A phenylalanine near the target's C-terminus stands out at this site, ringed by leucines from both helices of a 63-residue minibinder. The target is a DUF4440 domain-containing protein from Ekhidna. Every structure and binding outcome here is computed, and none is measured.

Target sequence: MKYLSLLIVAIAFGCATPATNPVVITADDEATLRNFKTVLWPQAYNEQDTALLNQLLHDKFQMMDDNGDSFTKDDELEYISNYAPTHDEFEYNITRLDLFDNGTAVIAGTGTMKGVDGNEAYITTYKSSNILVKVQGQWKAINSHVSGVKEEKFPMAGSED

Starting binder: MRFRRKRSKKVKEARAAIVRLLRLLEEARRTGAPEAEIEEILSRLAIVLEEAKATEQEEEEMR

The two are predicted to dock like this:
């Protein structure tokens, strides 16, 4: 079993493999994560800032939307380079923020978009969860799952079905 | 792409009024406001939407 012998030798010497590689969670991390989710991530979309989004998303990032469609980091970078948001206001309300000693975080909450589309005002809400990892002192998102999309529309005075 | 069509101050103010009314509606529902108050917010929203659309059309025609 030559592969097993090589593994045993590498483990026995503790050679290039660190015994531990601890991630340091600091008192500032909660504030950093709140700013990440409620300010920086929306800013990247609002301003079509691909450099910012590239910094926020891990290379293995994947999003799943409410329809069950999946999008990679490259898909999101291409999307914001071509499209600005059409809503007039966005707010994200965090209902869960947990940090774990291994450098993982979970953020969940409700996003609310308000705007006007043609002859109708609207409120759209969704629920999401995100998984983030701390890599070399920086938080990066690895997952976004969106569900529970609800939309309410409000017609203008002359608009009847 | 270089230029987007820039909204006038009137149009920006009308859209801000719509957003404020949507926020008021959410607050009224969350706090359990009387149905009459909710209906008044909805009625005002419909009027402001019509005014905003008319302003956008008027400005588009003047270009």
């Amino acid at each position: 079993m030559k592969y097993l012998s090589l593994l045993i030798v590498a483990i026995a010497f503790g050679c290039a493999t660190p015994a531990t590689n601890p991630v340091v969670i600091t008192a500032d991390d909660e504030a950093t994560l709140r700013n990440f989710k409620t300010v920086l991530w929306p800013q990247a979309y609002n301003e079509q800032d691909t450099a910012l989004l590239n910094q926020l998303l891990h290379d293995k990032f994947q999003m799943m939307d409410d329809n069950g469609d999946s999008f990679t980091k490259d898909d999101e970078l291409e999307y914001i380079s071509n499209y600005a948001p059409t809503h007039d206001e966005f707010e994200y309300n965090i209902t869960r923020l947990d940090l774990f000693d291994n450098g993982t975080a979970v953020i969940a909450g409700t996003g609310t978009m308000k705007g006007v589309d043609g002859n109708e005002a609207y409120i759209t809400t969704y629920k999401s969860s995100n998984i983030l990892v701390k890599v070399q002192g920086q938080w990066k998102a690895i997952n976004s799952h969106v569900s529970g999309v609800k939309e309410e529309k409000f017609p203008m005075a002359g608009s009847e079905d | 792409m270089r230029f987007r069509r820039k909204r006038s101050k009137k149009v920006k103010e009308a859209r801000a009024a719509i957003v404020r009314l949507l926020r008021l509606l959410e607050e009224a529902r969350r706090t359990g406001a009387p149905e009459a108050e909710i209906e008044e917010i909805l009625s005002r929203l419909a009027i402001v939407l019509e005014e905003a659309k008319a302003t956008e059309q008027e400005e588009e025609e003047m270009r």

That phenylalanine is target Phe154, and the binder meets it with Leu22, Leu25, Leu42 and Leu45. Nearby, binder Arg15, Arg23, Glu26 and Arg29 form salt bridges with target Asp88, Glu89, Lys114 and Glu152, respectively. Each variant mutates the best binder so far, the parent sequence, and is compared with it.

Ile18Val is predicted to strengthen binding and is carried forward. This first-helix residue still rests against target Val116 with one carbon fewer. Binder Val19 gains contact with target Asp88, and binder Leu49 with target Glu120 and Pro155, while binder Arg15 stops packing against Val116. The smaller side chain may let its neighbours settle closer.

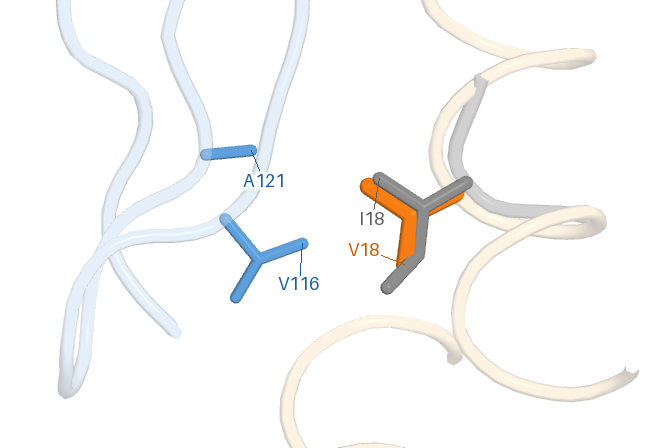
Ile18Val beside target Val116 and Ala121, with the old side chain gray, the new one orange and target residues blue. Here and below, any dashes link polar atoms that lie close in one sampled model; the discussion ignores those that don't recur across predictions.

Glu13Ser leaves predicted binding about level, so the parent sequence stays. Neither side chain at this first-helix position engages the target steadily, and a new contact between binder Val19 and target Lys114 brings no evident benefit.

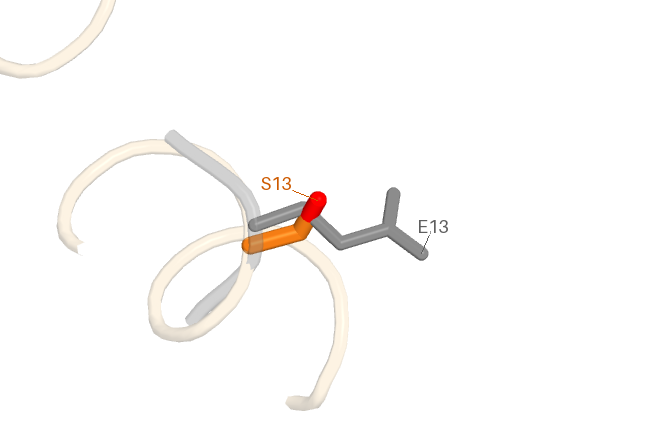
Glu13Ser, with no target residue near enough to draw.

Val19Leu with Arg23Asn underperforms in silico. In the first helix, Leu19 keeps valine's contacts with target Asp88 and Glu89 and also reaches Lys114. Asn23 hydrogen-bonds to target Glu89 and Lys114, but a neutral amide cannot reproduce arginine's salt bridge to Glu89. That loss is a plausible cause, though neither mutation is tested alone.

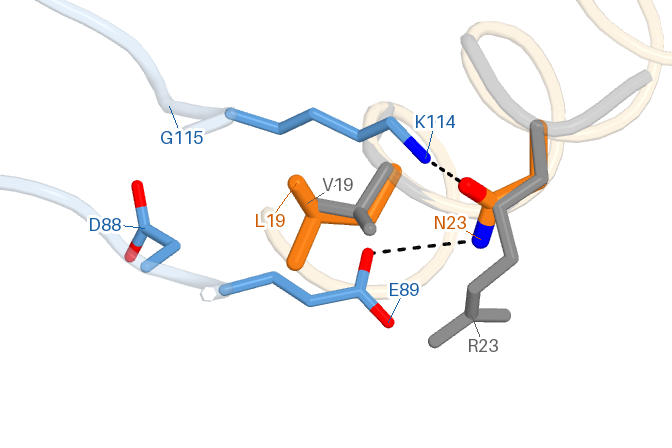
Val19Leu and Arg23Asn with target Asp88, Glu89, Lys114 and Gly115.

Combining Val19Ile, Leu22Val, Leu45Lys and Ile47Leu is predicted to weaken binding greatly, and the binder cannot be placed reliably. In the parent sequence, Val19 meets target Asp88 and Glu89, Ile47 grazes target Ala157, and Leu22 and Leu45 cover target Phe154. Shortening one leucine and putting a charge in place of the other could spoil that hydrophobic cover, but the individual effects are unknown.

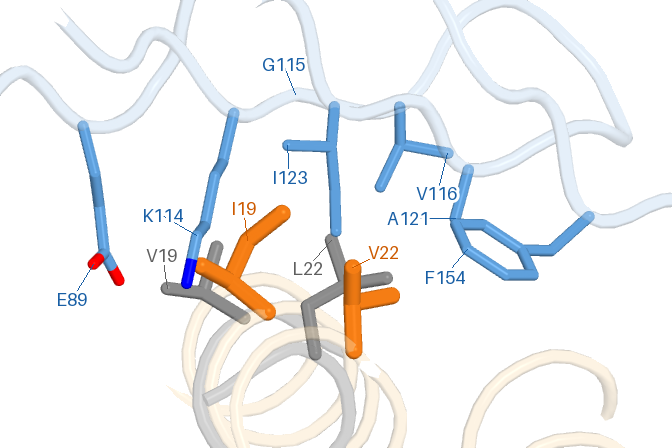
Val19Ile and Leu22Val among target residues including Glu89, Lys114, Ile123 and Phe154.

Lys10Tyr underperforms in silico. The position lies in the binder's N-terminal loop, and neither lysine nor tyrosine holds a steady contact with the target here, so the contacts do not explain the result.

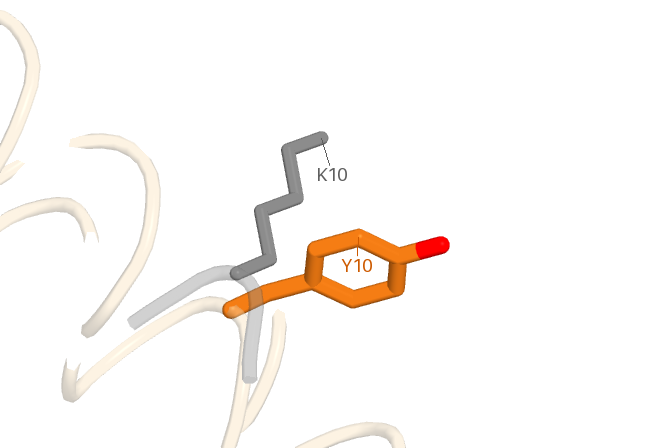
Lys10Tyr, with no target residue within drawing range.

Ala54Pro is predicted to weaken binding sharply. The alanine, in the loop after the second helix, has no steady target partner, and proline only brushes target Gly118. Binder Arg15 regains packing against target Val116, while binder Leu22 loses target Ala121. Proline restricts the backbone, so the effect may be indirect and particular to this parent sequence.

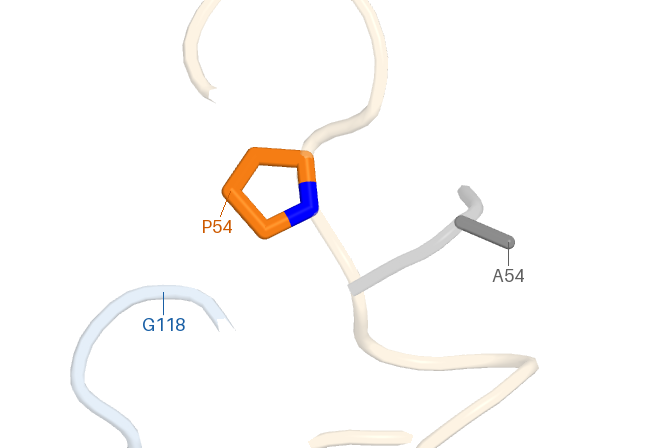
Ala54Pro near target Gly118, with the old binder overlaid on the new pose.

The variant with Glu26Arg and Ile47Val underperforms in silico. Binder Glu26 lies against target Ile123 and pairs with Lys114, whereas arginine rests on target Thr112 and brings a positive charge close to that lysine. Position 47, in the second helix, skims target Ala157 either way. Trading attraction for repulsion seems the likelier cause.

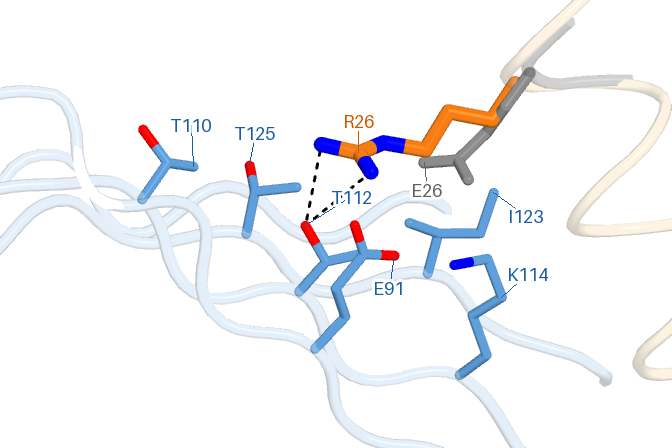
Glu26Arg with target residues including Thr112, Lys114 and Ile123.

Arg23Tyr plus Glu26Tyr is predicted to weaken binding greatly, leaving no dependable model of the complex. The original first-helix residues pair with target Glu89 and Lys114. Bulky, uncharged tyrosines can supply neither salt bridge, which suggests that this stretch of target strands prefers complementary charges.

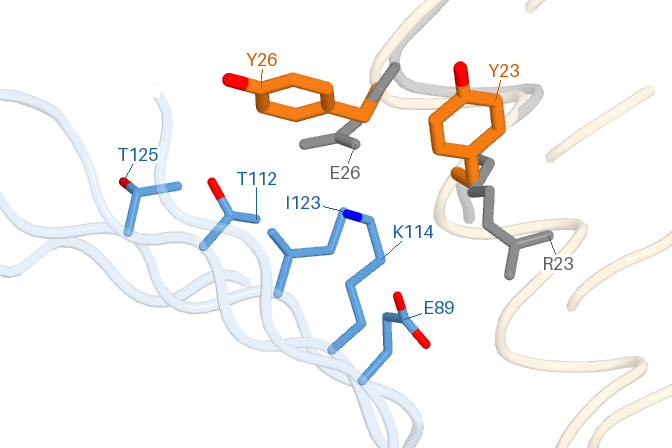
Arg23Tyr and Glu26Tyr with target residues including Glu89, Lys114 and Ile123.

Leu22Tyr underperforms by a wide margin in silico, and the binder's placement becomes uncertain. The leucine nestles among target Lys114, Ala121, Ile123 and Phe154, a space probably too tight for an aromatic ring with a polar tip. Because this is a single mutation, it shows that position 22 itself is sensitive.

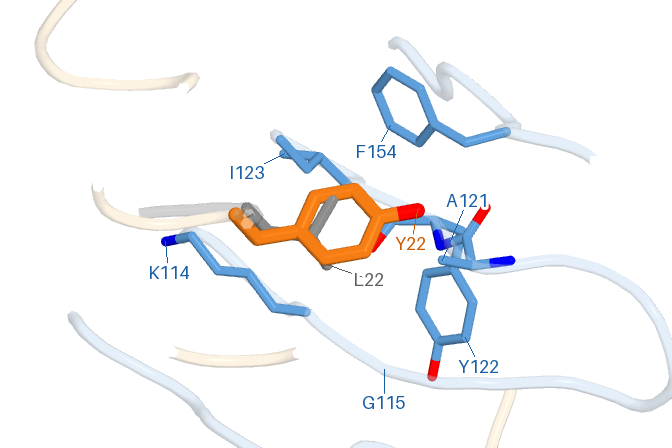
Leu22Tyr, overlaid on the earlier pose, among target residues including Lys114, Ala121, Ile123 and Phe154.

Together, Arg15Leu, Arg29Ala, Leu45Gly and Ala46Met are predicted to weaken binding severely. No trustworthy pose emerges, so only the old contacts offer clues. The arginines pair with target Asp88 and Glu152, Leu45 covers target Phe154, and Ala46 sits close enough to target Ala157 for a backbone hydrogen bond. Lost charges, a helix loosened by glycine and crowding by methionine could all contribute.

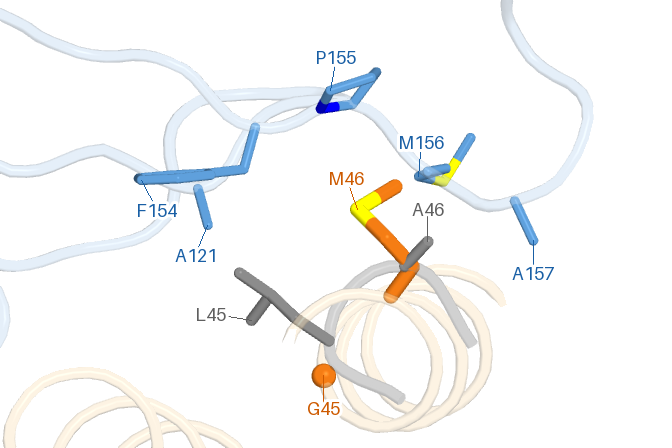
Leu45Gly and Ala46Met, overlaid on the earlier pose, near target Ala121 and Phe154 through Ala157.

Lys12Pro with Ile47Val is predicted to strengthen binding greatly, and this variant becomes the parent sequence. Position 12, early in the first helix, has no steady target contact before or after, and position 47 still only grazes target Ala157. The pose shifts, however, and the binder's N-terminus engages: Met1 meets target Val149, and Arg2 lies against target Phe71 and forms a salt bridge with Glu76. In exchange, binder Arg15 loses a hydrogen bond to the backbone of target Val116, and binder Arg23 and Leu49 stop packing against target Lys114 and Val116, respectively. Proline may redirect the preceding loop, though it is never tested alone.

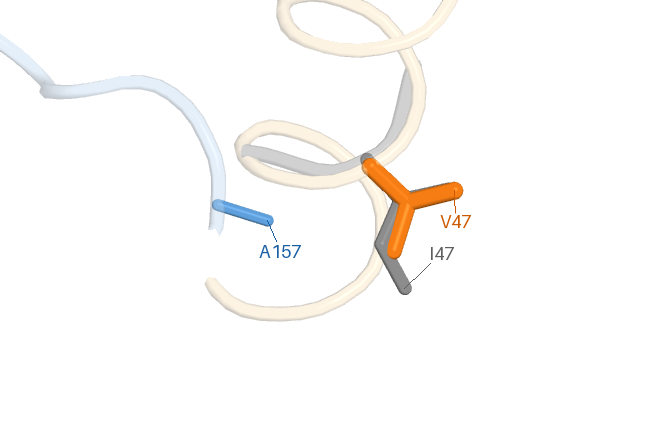
Ile47Val beside target Ala157.

Val18Tyr with Leu49Met underperforms heavily in silico. Both helix positions reach further: Tyr18 keeps target Val116 and adds Gly115 and a hydrogen bond to Asp88, while Met49 keeps target Ala121 and Met156 and trades Glu120 for Val116 and Asn119. Meanwhile binder Ser8 loses target Val116, and binder Glu50 loses target Ala157. Extra bulk around Val116 may displace better contacts.

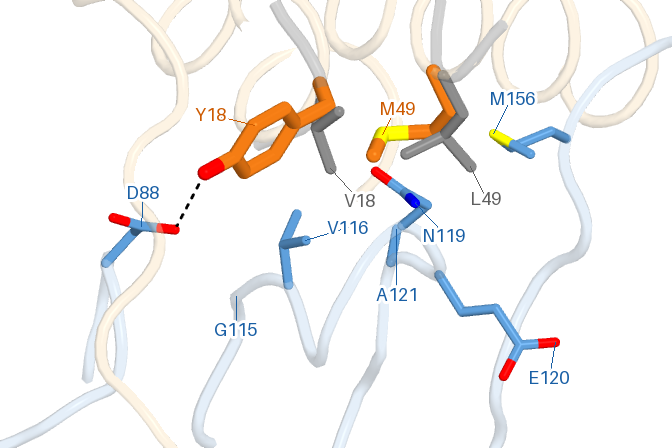
Val18Tyr and Leu49Met with target residues including Asp88, Val116, Asn119 and Met156.

Lys9Asn and Lys10Tyr together are predicted to weaken binding sharply. Loop position 9 has no steady partner in either form. In the current parent sequence, Lys10 hydrogen-bonds to target Asn119 and the Gly118 backbone; tyrosine keeps only the backbone bond and leans on target Val116. Binder Phe3 gains target Tyr126 and Val149 as binder Met1 loses Val149, so the loop may be seated less favorably.

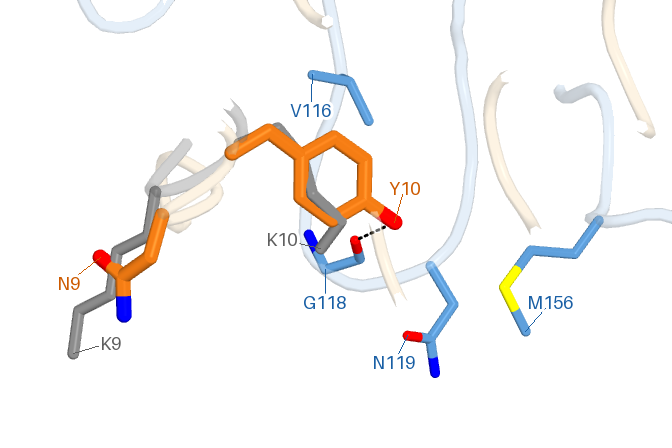
Lys9Asn and Lys10Tyr with target Val116, Gly118, Asn119 and Met156.

Arg7Ala with Ala46Lys underperforms in silico. Trimming loop residue 7 leaves little of its contact with target Thr86. At position 46, lysine gives up alanine's packing against target Met156 and Ala157 and its backbone hydrogen bond to Ala157, and binder Leu49 loses target Glu120 and Met156. A long side chain probably keeps the target's tail from lying against the second helix.

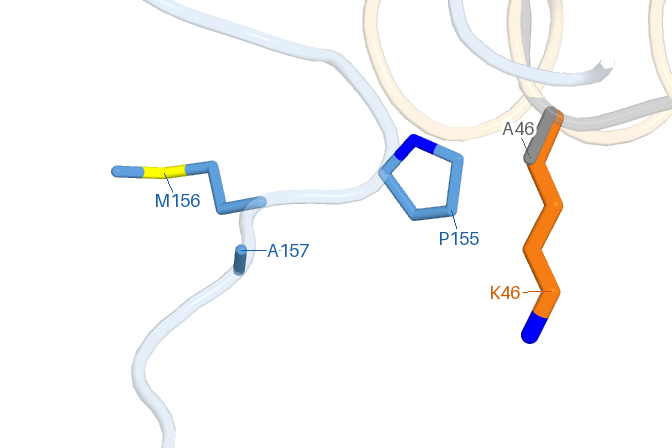
Ala46Lys beside target Pro155, Met156 and Ala157.

Lys10Asp plus Leu25Ala is predicted to weaken binding greatly. The short, acidic aspartate loses lysine's hydrogen bonds to target Gly118 and Asn119, and alanine no longer reaches target Phe154. The pose moves, and although binder Arg23 regains target Lys114, binder Arg5 loses its packing against target Asp117 and its hold on Tyr122. Either mutation could be responsible.

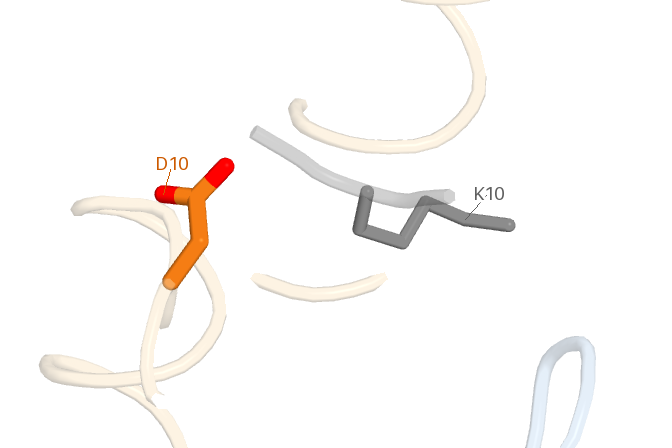
Lys10Asp, with the old binder overlaid on the new pose and no target residue close enough to show.

A variant carrying Met1Tyr, Arg2Trp, Lys10Tyr and Glu50Val underperforms by a large margin in silico. Tyr1 keeps target Val146 but exchanges Val149 for target Met63 and Asp65. Trp2 abandons arginine's site, including the salt bridge to target Glu76, for a patch that includes target Tyr45, His87 and Met113. Tyr10 touches target Val116 and bonds to Asn119 but not Gly118, and Val50 adds target Met156 to Ala157. The relocated N-terminus may be the cost, though the mutations cannot be separated.

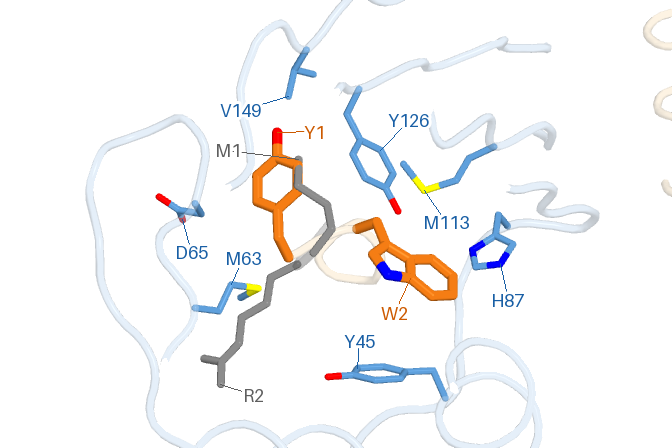
Met1Tyr and Arg2Trp with target residues including Tyr45, Met63, Asp65, His87 and Met113.

The combination of Lys10Tyr, Val11Glu, Ala52Gly and Ala54Pro outperforms the parent sequence in silico and is kept. Tyr10 replaces lysine's hydrogen bonds with packing against target Val116 and Asn119, while loop positions 11, 52 and 54 have no steady target contact before or after. Binder Arg5 gains target Thr86 and a salt bridge to Asp117, although it loses its hydrogen bond to target Tyr122 and nears the like charge of Lys153. Lys10Tyr and Ala54Pro each underperform alone in an earlier parent sequence, so their effects seem to depend on the pose or the accompanying mutations. The contacts do not settle which.

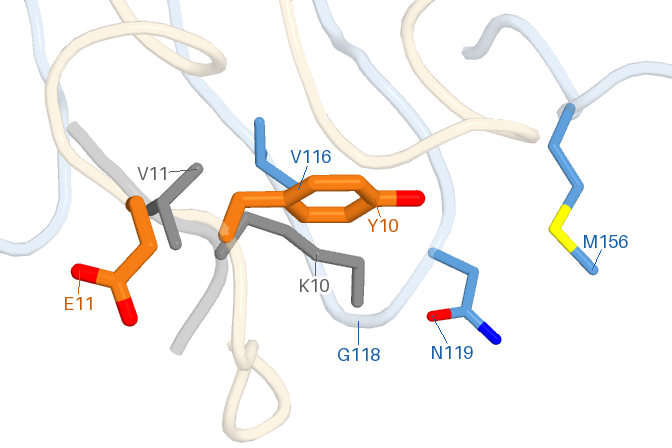
Lys10Tyr and Val11Glu with target Val116, Gly118, Asn119 and Met156.

This variant is the best overall, carrying Lys10Tyr, Val11Glu, Lys12Pro, Ile18Val, Ile47Val, Ala52Gly and Ala54Pro. It far outperforms the starting binder in silico, and its interface is modelled with confidence.

Final binder: MRFRRKRSKYEPEARAAVVRLLRLLEEARRTGAPEAEIEEILSRLAVVLEEGKPTEQEEEEMR

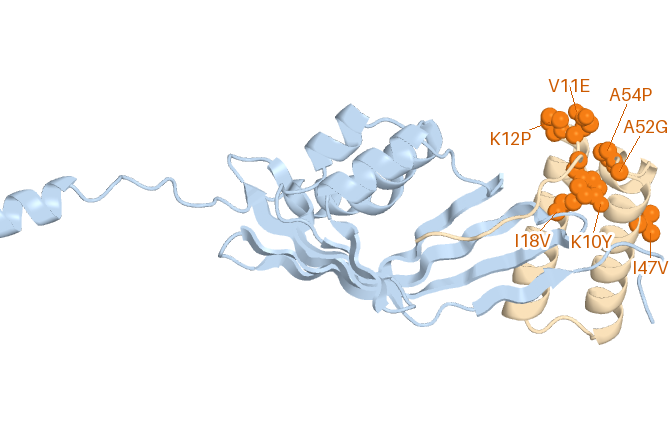
The whole final complex, with the target pale blue, the binder pale orange and side chains that differ from the start as orange spheres.

For this target, the predictions favor a hydrophobic cluster of binder Leu22, Leu25, Leu42 and Leu45 around target Phe154, with Leu49 against target Ala121 and Met156. They favor compact side chains beside it: valine at binder position 18 against target Val116, and alanine at 46, where the backbone bonds to target Ala157. Along the first helix they favor matched charges, with Arg15, Arg23, Glu26 and Arg29 facing target Asp88, Glu89, Lys114 and Glu152.

They also favor an engaged N-terminal loop, which appears when Pro12 and Val47 arrive together. It places hydrophobic Met1 and Phe3 against target Val149, and Arg2 and Arg5 against target Glu76, Asp117 and Glu151. Tyrosine at binder position 10 and proline at 54 suit only some backgrounds.

The clearest thing to avoid is tyrosine at binder position 22. On the less direct evidence of combined mutations, the predictions also disfavor shrinking or charging the leucine cluster, removing or reversing the paired charges, and putting bulky side chains at 18 or 46, even when the new residues touch more of the target.